The binder, a 66-residue minibinder with three helices, covered a largely helical surface of its target, a monooxygenase from Pseudomonadota. Two helical stretches of the target offered hydrophobic side chains bordered by charged ones, with a proline-containing loop and parts of several strands alongside. All structures here were predicted, and every verdict on binding was computed from those models rather than measured.

Target sequence: MAPCIVVCHFQLPVPTEAQFIEIAKRSAPMFRQLGERGLVSKDYVRGEGGAGGVYVWESRAAAEAWFTEAKLAEYAQIFGARPTLTWYDAHLTVDNKAGQVRINGQPVAGS

Starting binder: EEYDFSEEQIEEVLEIFEEFYEEAEENGGDPFDEMQKFFRKKKREYIENGNYPLLIAFRSLFAAFI

Folding the sequences together gives this model.
């Protein structure tokens, strides 16, 4: 099953690098728990024009279970901004740290 | 652009995490459902108390929680 990548971006004031790291690492335990719900990884990203997260999910279904319209609307109301989400199905992955090529999440023999 | 939050704003943001984790542990259930309830309450408190500098810092948590 193809992994799903979601790029989440906010147009909000971006803290300094030190403040961003300090805040972000306090949330990390929650996203560690999402591993049980199919989150493979989240990169907290800080850059031009905002901040956000780059999420890798085991499947599109797992990502959709987290990024529901109801949750996004509620969080937009709470935080005063709606994130931009861009969705990708990751059909082929080159993972040099694992020494693998994966097709729809499955290692290719001899990769 | 980059925004250097004050020490008070950062301390409040860090305390929000501690307060949330304590409440989520006490309530049990799905912590992510508790997260929405907790943040709705915090927003209401900042607005009702007129704590707009803290509300601004609170909003920066969005990227950390979603």

Each trial introduced mutations into the working design, meaning the best binder so far, and was compared with it.

## Trial 1: E1D, F20Y and F39V

Together, E1D, F20Y and F39V left predicted affinity about the same, and none was kept. Binder residue 1 still only grazed the target, and Tyr20 lay against target Met30 as the phenylalanine had. The smaller Val39 held on to target Ile78 but no longer reached Phe79, a loss that seemed tolerable in this combination.

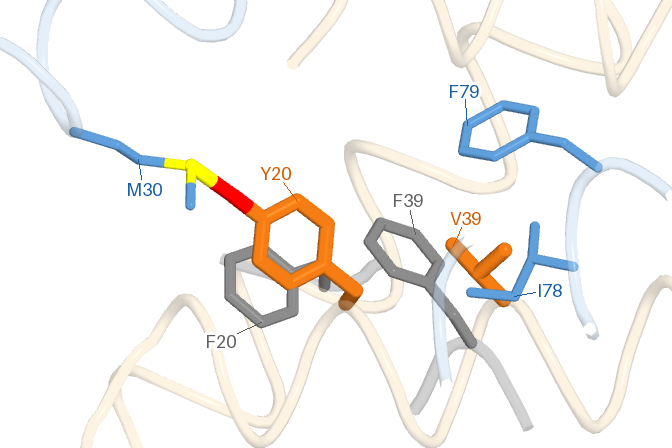
F39V and F20Y near target Met30, Ile78 and Phe79, with old side chains in gray, new ones in orange and target residues in blue. These views use one predicted model apiece and draw its polar contacts as dashes; the text goes by what most predictions agree on, which may be fewer bonds.

## Trial 2: I10F and R40K

The pair I10F and R40K was predicted to improve binding and entered the working design. In the binder's first helix, Ile10 had touched target Gln19, whereas Phe10 also reached Glu22 and Ile23. In the second helix, Lys40 lay along target Gln77 and Ile78, without arginine's salt bridge to Glu74 in this model. The ring's broader coverage was a plausible source of the gain, although neither mutation was tested alone.

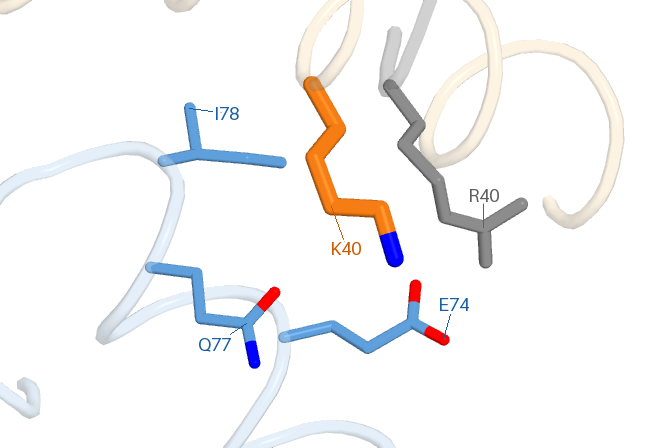
R40K beside target Glu74, Gln77 and Ile78.

## Trial 3: Q36L

Predicted affinity increased with Q36L, which was carried forward. In the working design, the binder's Gln36 had only brushed target Lys71, Glu74 and Ile78, but Leu36 settled against Glu74 and Tyr75. Leucine probably suited this spot because it can cover an aromatic ring and the carbon portion of a glutamate without burying a polar amide.

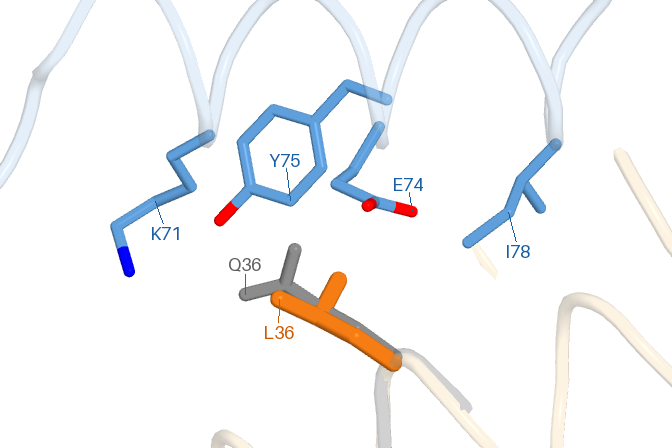
Q36L among target Lys71, Glu74, Tyr75 and Ile78.

## Trial 4: K40Y

K40Y was predicted to impair binding, so lysine stayed. In the current model, the binder's Lys40 rested on target Glu74 and Ile78 and did form a salt bridge with Glu74. Tyr40 contacted Gln77 and Ile78 but had no charge to offer. The lost ion pair may have contributed, or a rigid, bulky ring may simply have fitted less well than a flexible chain.

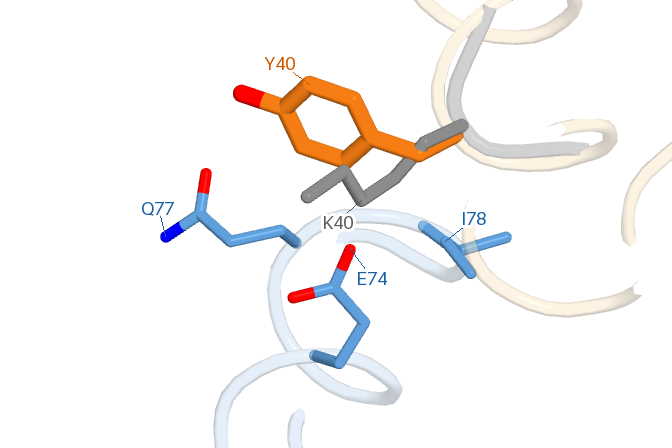
K40Y with target Glu74, Gln77 and Ile78.

## Trial 5: E2Q, F20L and L61M

With E2Q, F20L and L61M, predicted affinity decreased, and the set was dropped. Each binder position gave something up: Gln2 lacked the salt bridge to target Arg46, Leu20 fell away from target Met30, and Met61 kept target Ile23 but lost Pro15. Even conservative mutations can remove a charge or alter reach, though the cost could not be assigned to any one of these.

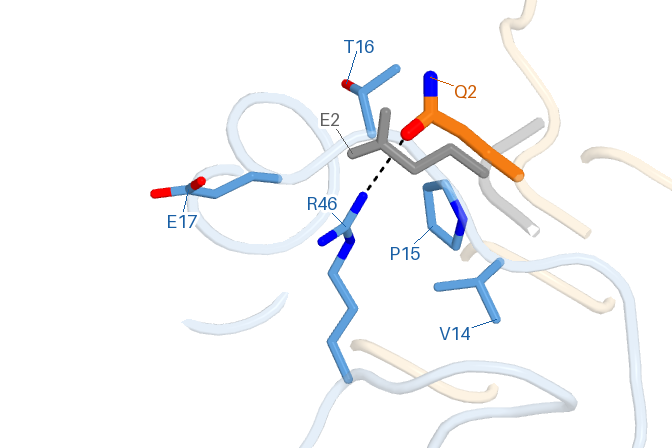
E2Q near target Thr16, Glu17 and Arg46.

## Trial 6: R59Q

R59Q made no appreciable difference to predicted affinity and was not adopted in this trial. Like the arginine, the binder's Gln59 hydrogen-bonded to the backbone of target Ile78 and Phe79 and leaned on Phe79, although it no longer reached Leu12. A neutral hydrogen-bond donor apparently served as well as a charged one.

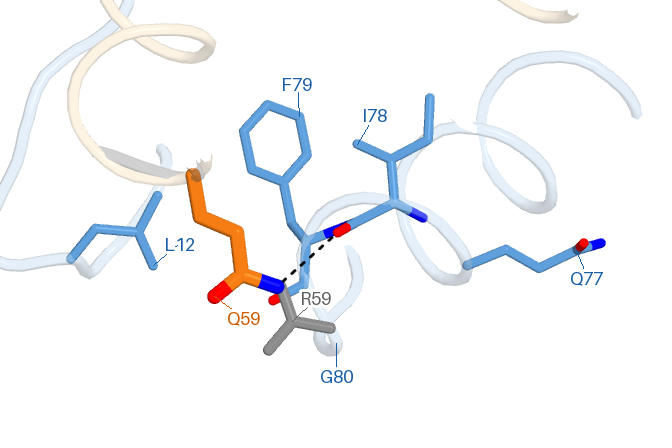
R59Q alongside target Leu12, Ile78 and Phe79.

## Trial 7: A64Y

Predicted affinity decreased sharply with A64Y, and alanine was retained. Near the end of the binder's third helix, Ala64 had tucked its methyl group against target Phe20 and Ile23. Tyr64 kept Phe20, reached target Pro15, Ala51 and Gly52, and made a backbone hydrogen bond to Lys42. Meanwhile, binder Arg59 and Ser60 lost hydrogen bonds to the backbone of target Phe79 and Pro13, respectively. The large ring probably displaced the helix, outweighing its new contacts.

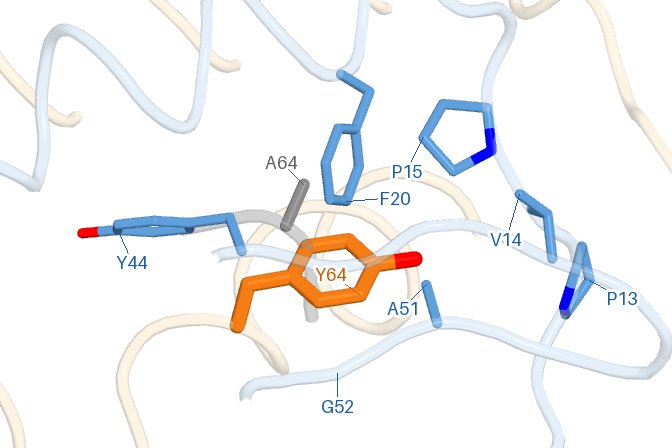
A64Y amid target Pro15, Phe20, Ala51 and Gly52.

## Trial 8: F58R and F65H

Combining F58R with F65H was predicted to impair binding severely, and both were discarded. The binder's Phe65 had stretched across target Ile23, Arg26, Ser27 and Met30; the smaller, more polar His65 let go of Arg26 and Met30. Arg58 gained contact with target Phe79, where Phe58 had merely skimmed Ile78. The shrunken footprint at position 65 looked the likelier cause, but the pairing left this unproven.

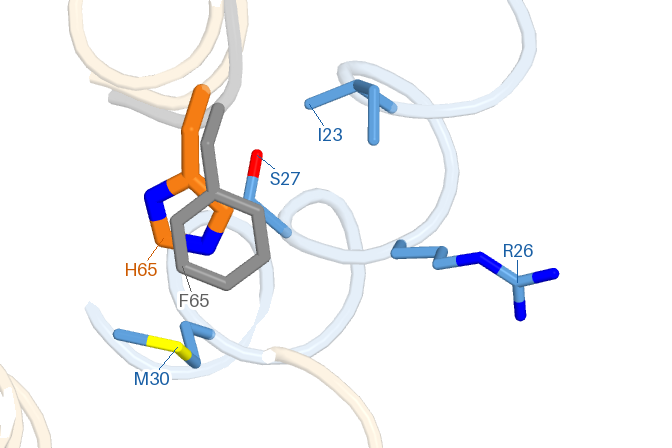
F65H against target Ile23, Arg26, Ser27 and Met30.

## Trial 9: F65I

On its own, F65I greatly decreased predicted affinity and was rejected. The binder's Ile65 retained target Ile23 and Ser27 and found Tyr44, but lost Arg26 and Met30, while its backbone hydrogen bond moved from Ser27 to Lys42. Hydrophobicity alone was evidently insufficient. Since histidine had lost the same packing partners, the position seemed to need the reach of a full phenyl ring.

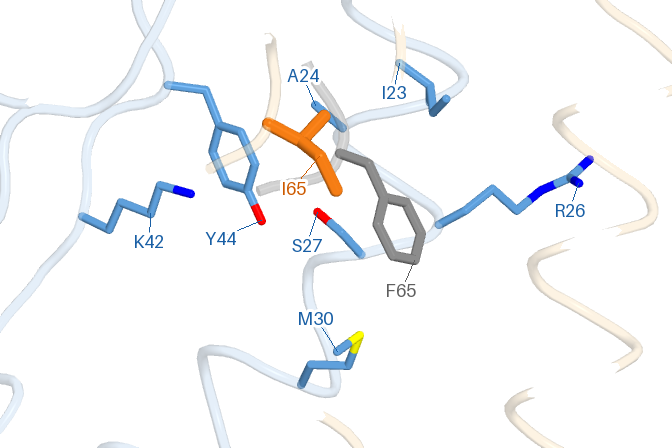
F65I with target Ile23, Arg26, Ser27, Met30, Lys42 and Tyr44.

## Trial 10: A64N

A64N was predicted to impair binding strongly, leaving the working design as it was. The binder's Asn64 touched target Phe20 and Tyr44 and bonded through its backbone to Lys42, but gave up Ile23. Its neighbor Phe65 also lost target Ile23 and Arg26. With both asparagine and tyrosine faring so poorly, the simplest reading was a tight, nonpolar site with little room beyond a methyl group.

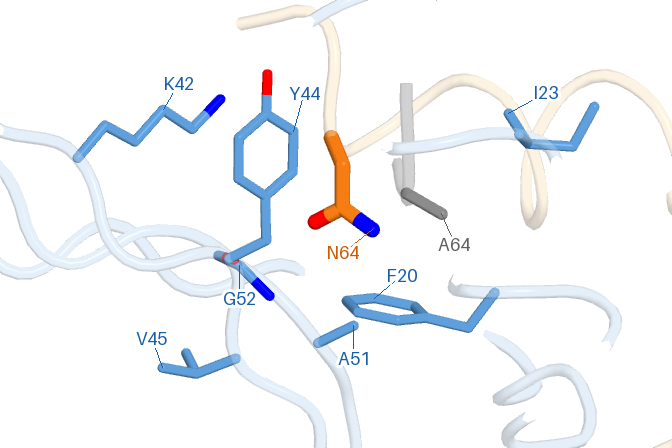
A64N near target Phe20, Ile23, Lys42 and Tyr44.

## Trial 11: Y3F

After Y3F, predicted affinity was essentially unchanged, and tyrosine remained. In the binder's N-terminal loop, Phe3 still rested on target Pro13, although the backbone hydrogen bond to Val14 was absent. The tyrosine hydroxyl therefore appeared to contribute little.

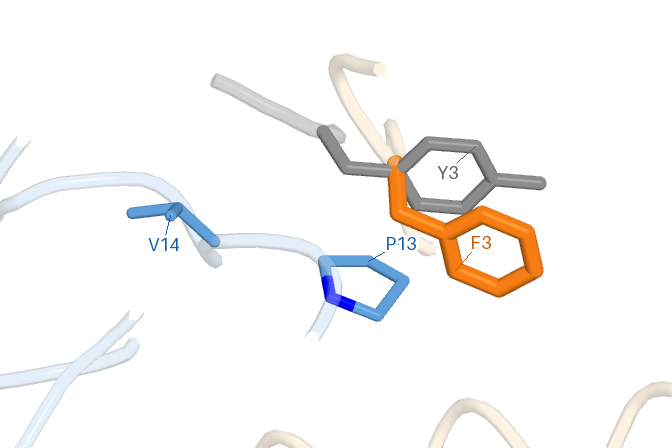
Y3F beside target Pro13 and Val14.

## Trial 12: E1K and F10I

E1K together with F10I decreased predicted affinity, and neither was kept. Binder residue 1 hardly met target Val14 with either charge. Restoring Ile10 to the binder preserved contact with target Gln19 but surrendered Glu22 and Ile23. This mirrored trial 2 and strengthened the case for phenylalanine, though again another mutation came with it.

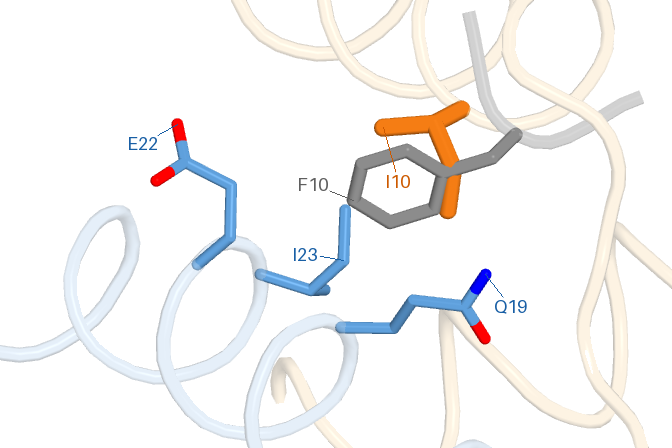
F10I facing target Gln19, Glu22 and Ile23.

## Trial 13: Y3L and K40L

Predicted affinity held roughly steady with Y3L and K40L, so the working design stood. The binder's Leu3 preserved both the packing against target Pro13 and the backbone bond to Val14. Leu40 lay on target Gln77 and Ile78 with no salt bridge to Glu74. That bridge thus seemed dispensable here, suggesting that tyrosine's bulk or shape had mattered in trial 4.

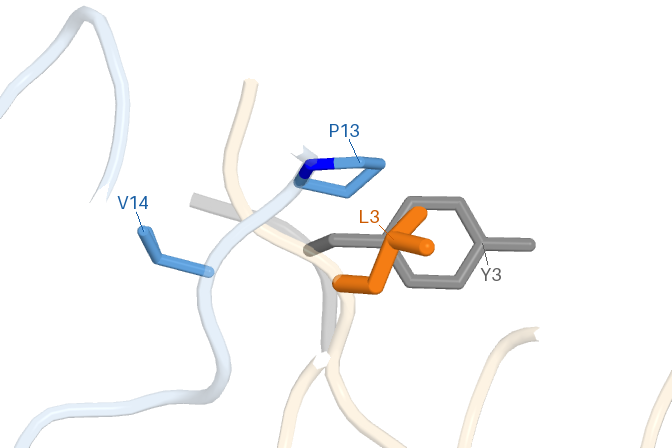
Y3L next to target Pro13 and Val14.

## Trial 14: R59Q, S60I and I66V

The combination of R59Q, S60I and I66V was predicted to improve binding, and all three joined the working design. The binder's Ile60 replaced serine's hydrogen bond to the backbone of target Pro13 with nonpolar packing against Pro13 and Val14. Gln59 maintained the bonds to the backbone of target Ile78 and Phe79. Val66, like isoleucine, touched target Phe10, Tyr75 and Phe79 and made backbone hydrogen bonds to Lys42 and Tyr55.

Because R59Q alone had been neutral and Val66 kept the same partners, S60I was the most plausible contributor, but no variant isolated it.

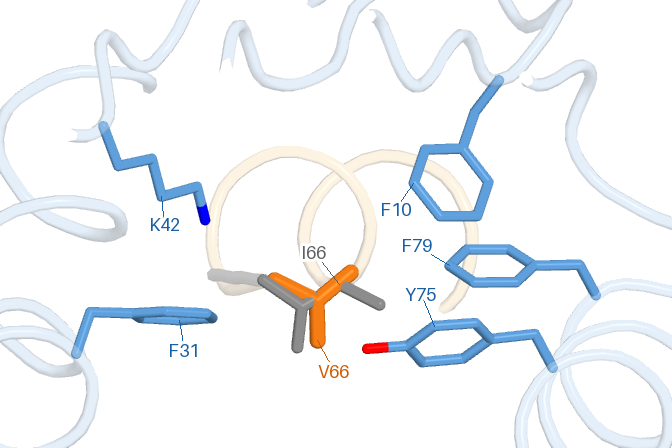
I66V among target Phe10, Phe31, Lys42, Tyr75 and Phe79.

## Trial 15: F5Y, F20Y and F32H

F5Y, F20Y and F32H brought a large decrease in predicted affinity and were set aside. Each made a binder phenylalanine more polar. Tyr5 hydrogen-bonded to target Gln19 but stopped packing against it and Pro15, and Tyr20 lost target Met30. His32 gained a hydrogen bond to target Tyr75 while losing Phe31 and Leu34. The new polar contacts probably could not repay the lost hydrophobic packing. F20Y had been tolerated in trial 1, which pointed tentatively to position 5 or 32.

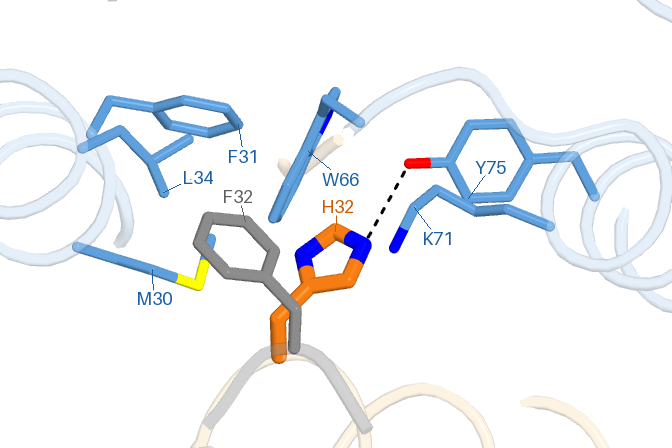
F32H with target Met30, Phe31, Leu34, Trp66 and Tyr75.

## Trial 16: K40A, K43A and F62H

Introducing K40A, K43A and F62H was predicted to impair binding greatly, and none was retained. The binder's new alanines scarcely reached the target, giving up the salt bridge to Glu74, the hydrogen bond to the Gln77 backbone and firm contact with Ile78. His62 kept target Phe79 but also lost Ile78. Uncovering that hydrophobic side chain from several directions may have explained the result, though the individual effects were inseparable.

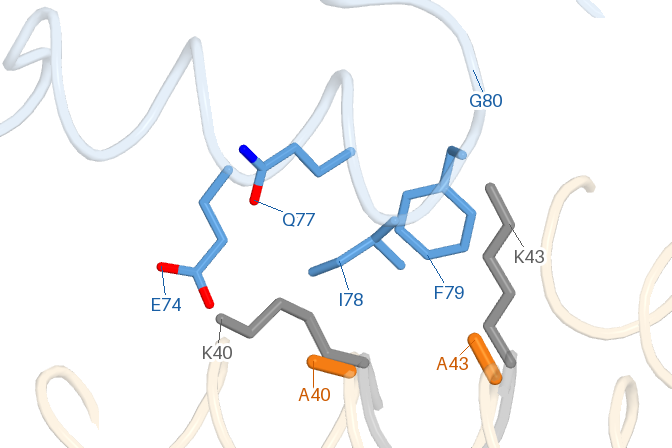
K40A and K43A opposite target Glu74, Gln77 and Ile78.

## Trial 17: F58T and L61V

With F58T and L61V, predicted affinity decreased steeply, so the pair was dropped. The binder's Thr58 no longer held target Ile78, and Val61 kept target Ile23 but fell short of Pro15. Farther away, binder Glu2 lost its salt bridge to target Arg46. Both replacements were smaller and beta-branched, a shape less favorable in helices, so poorer packing and a less stable third helix were both possible causes.

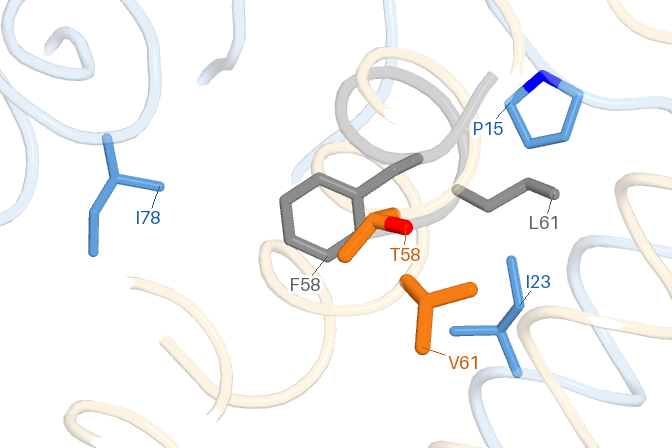
L61V and F58T near target Pro15, Ile23 and Ile78.

## Trial 18: Y3E and Y21E

Y3E and Y21E had little net effect on predicted affinity and were not carried forward. The binder's Glu3 touched target Pro13 and made backbone hydrogen bonds with Val14 and Thr16. Glu21 formed a salt bridge with target Arg26, replacing tyrosine's packing against Arg26 and Met30 and its bond to the Arg26 backbone. The gains and losses may have roughly cancelled.

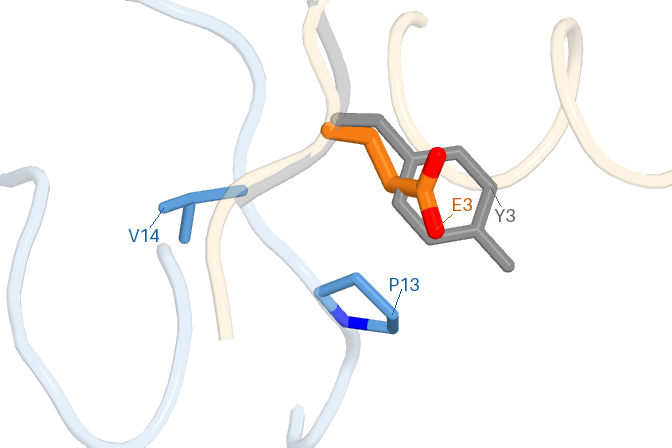
Y3E alongside target Pro13 and Val14.

## The final design and its lessons

The best design came from trial 14 and carried I10F, Q36L, R40K, R59Q, S60I and I66V. Its predicted affinity was far higher than that of the starting binder, and its interface was modelled with confidence.

Final binder: EEYDFSEEQFEEVLEIFEEFYEEAEENGGDPFDEMLKFFKKKKREYIENGNYPLLIAFQILFAAFV

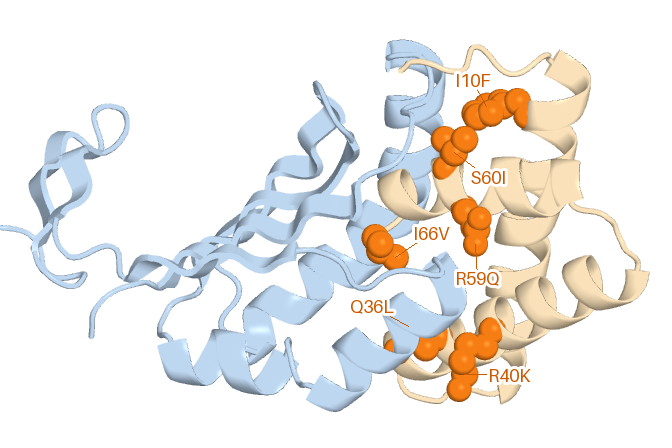
The whole final complex, with the target in pale blue, the binder in pale orange and side chains that differ from the start as orange spheres.

The predictions favored close hydrophobic fit, most clearly at the end of the binder's third helix: a small alanine at 64 against target Phe20 and Ile23, and a phenylalanine at 65 reaching from target Ile23 to Met30. Leucine at binder position 36, against target Glu74 and Tyr75, also had direct support.

Evidence from combined mutations was less specific. It favored binder phenylalanines at 5 beside target Pro15, at 10 over target Gln19, Glu22 and Ile23, and at 32 against target Phe31, Leu34 and Trp66. It also supported binder Ile60 and Leu61 along the target loop from Pro13 to Pro15, and binder Phe58, Phe62 and long, flexible side chains at 40 and 43 around target Ile78.

Binder positions 3 and 21 appeared more forgiving, and 59 accepted either arginine or glutamine as a donor to the target backbone. What the predictions disfavored was enlarging residue 64, replacing the phenyl ring at 65, placing tyrosine at 40, or making several of the central hydrophobic side chains smaller or more polar at once.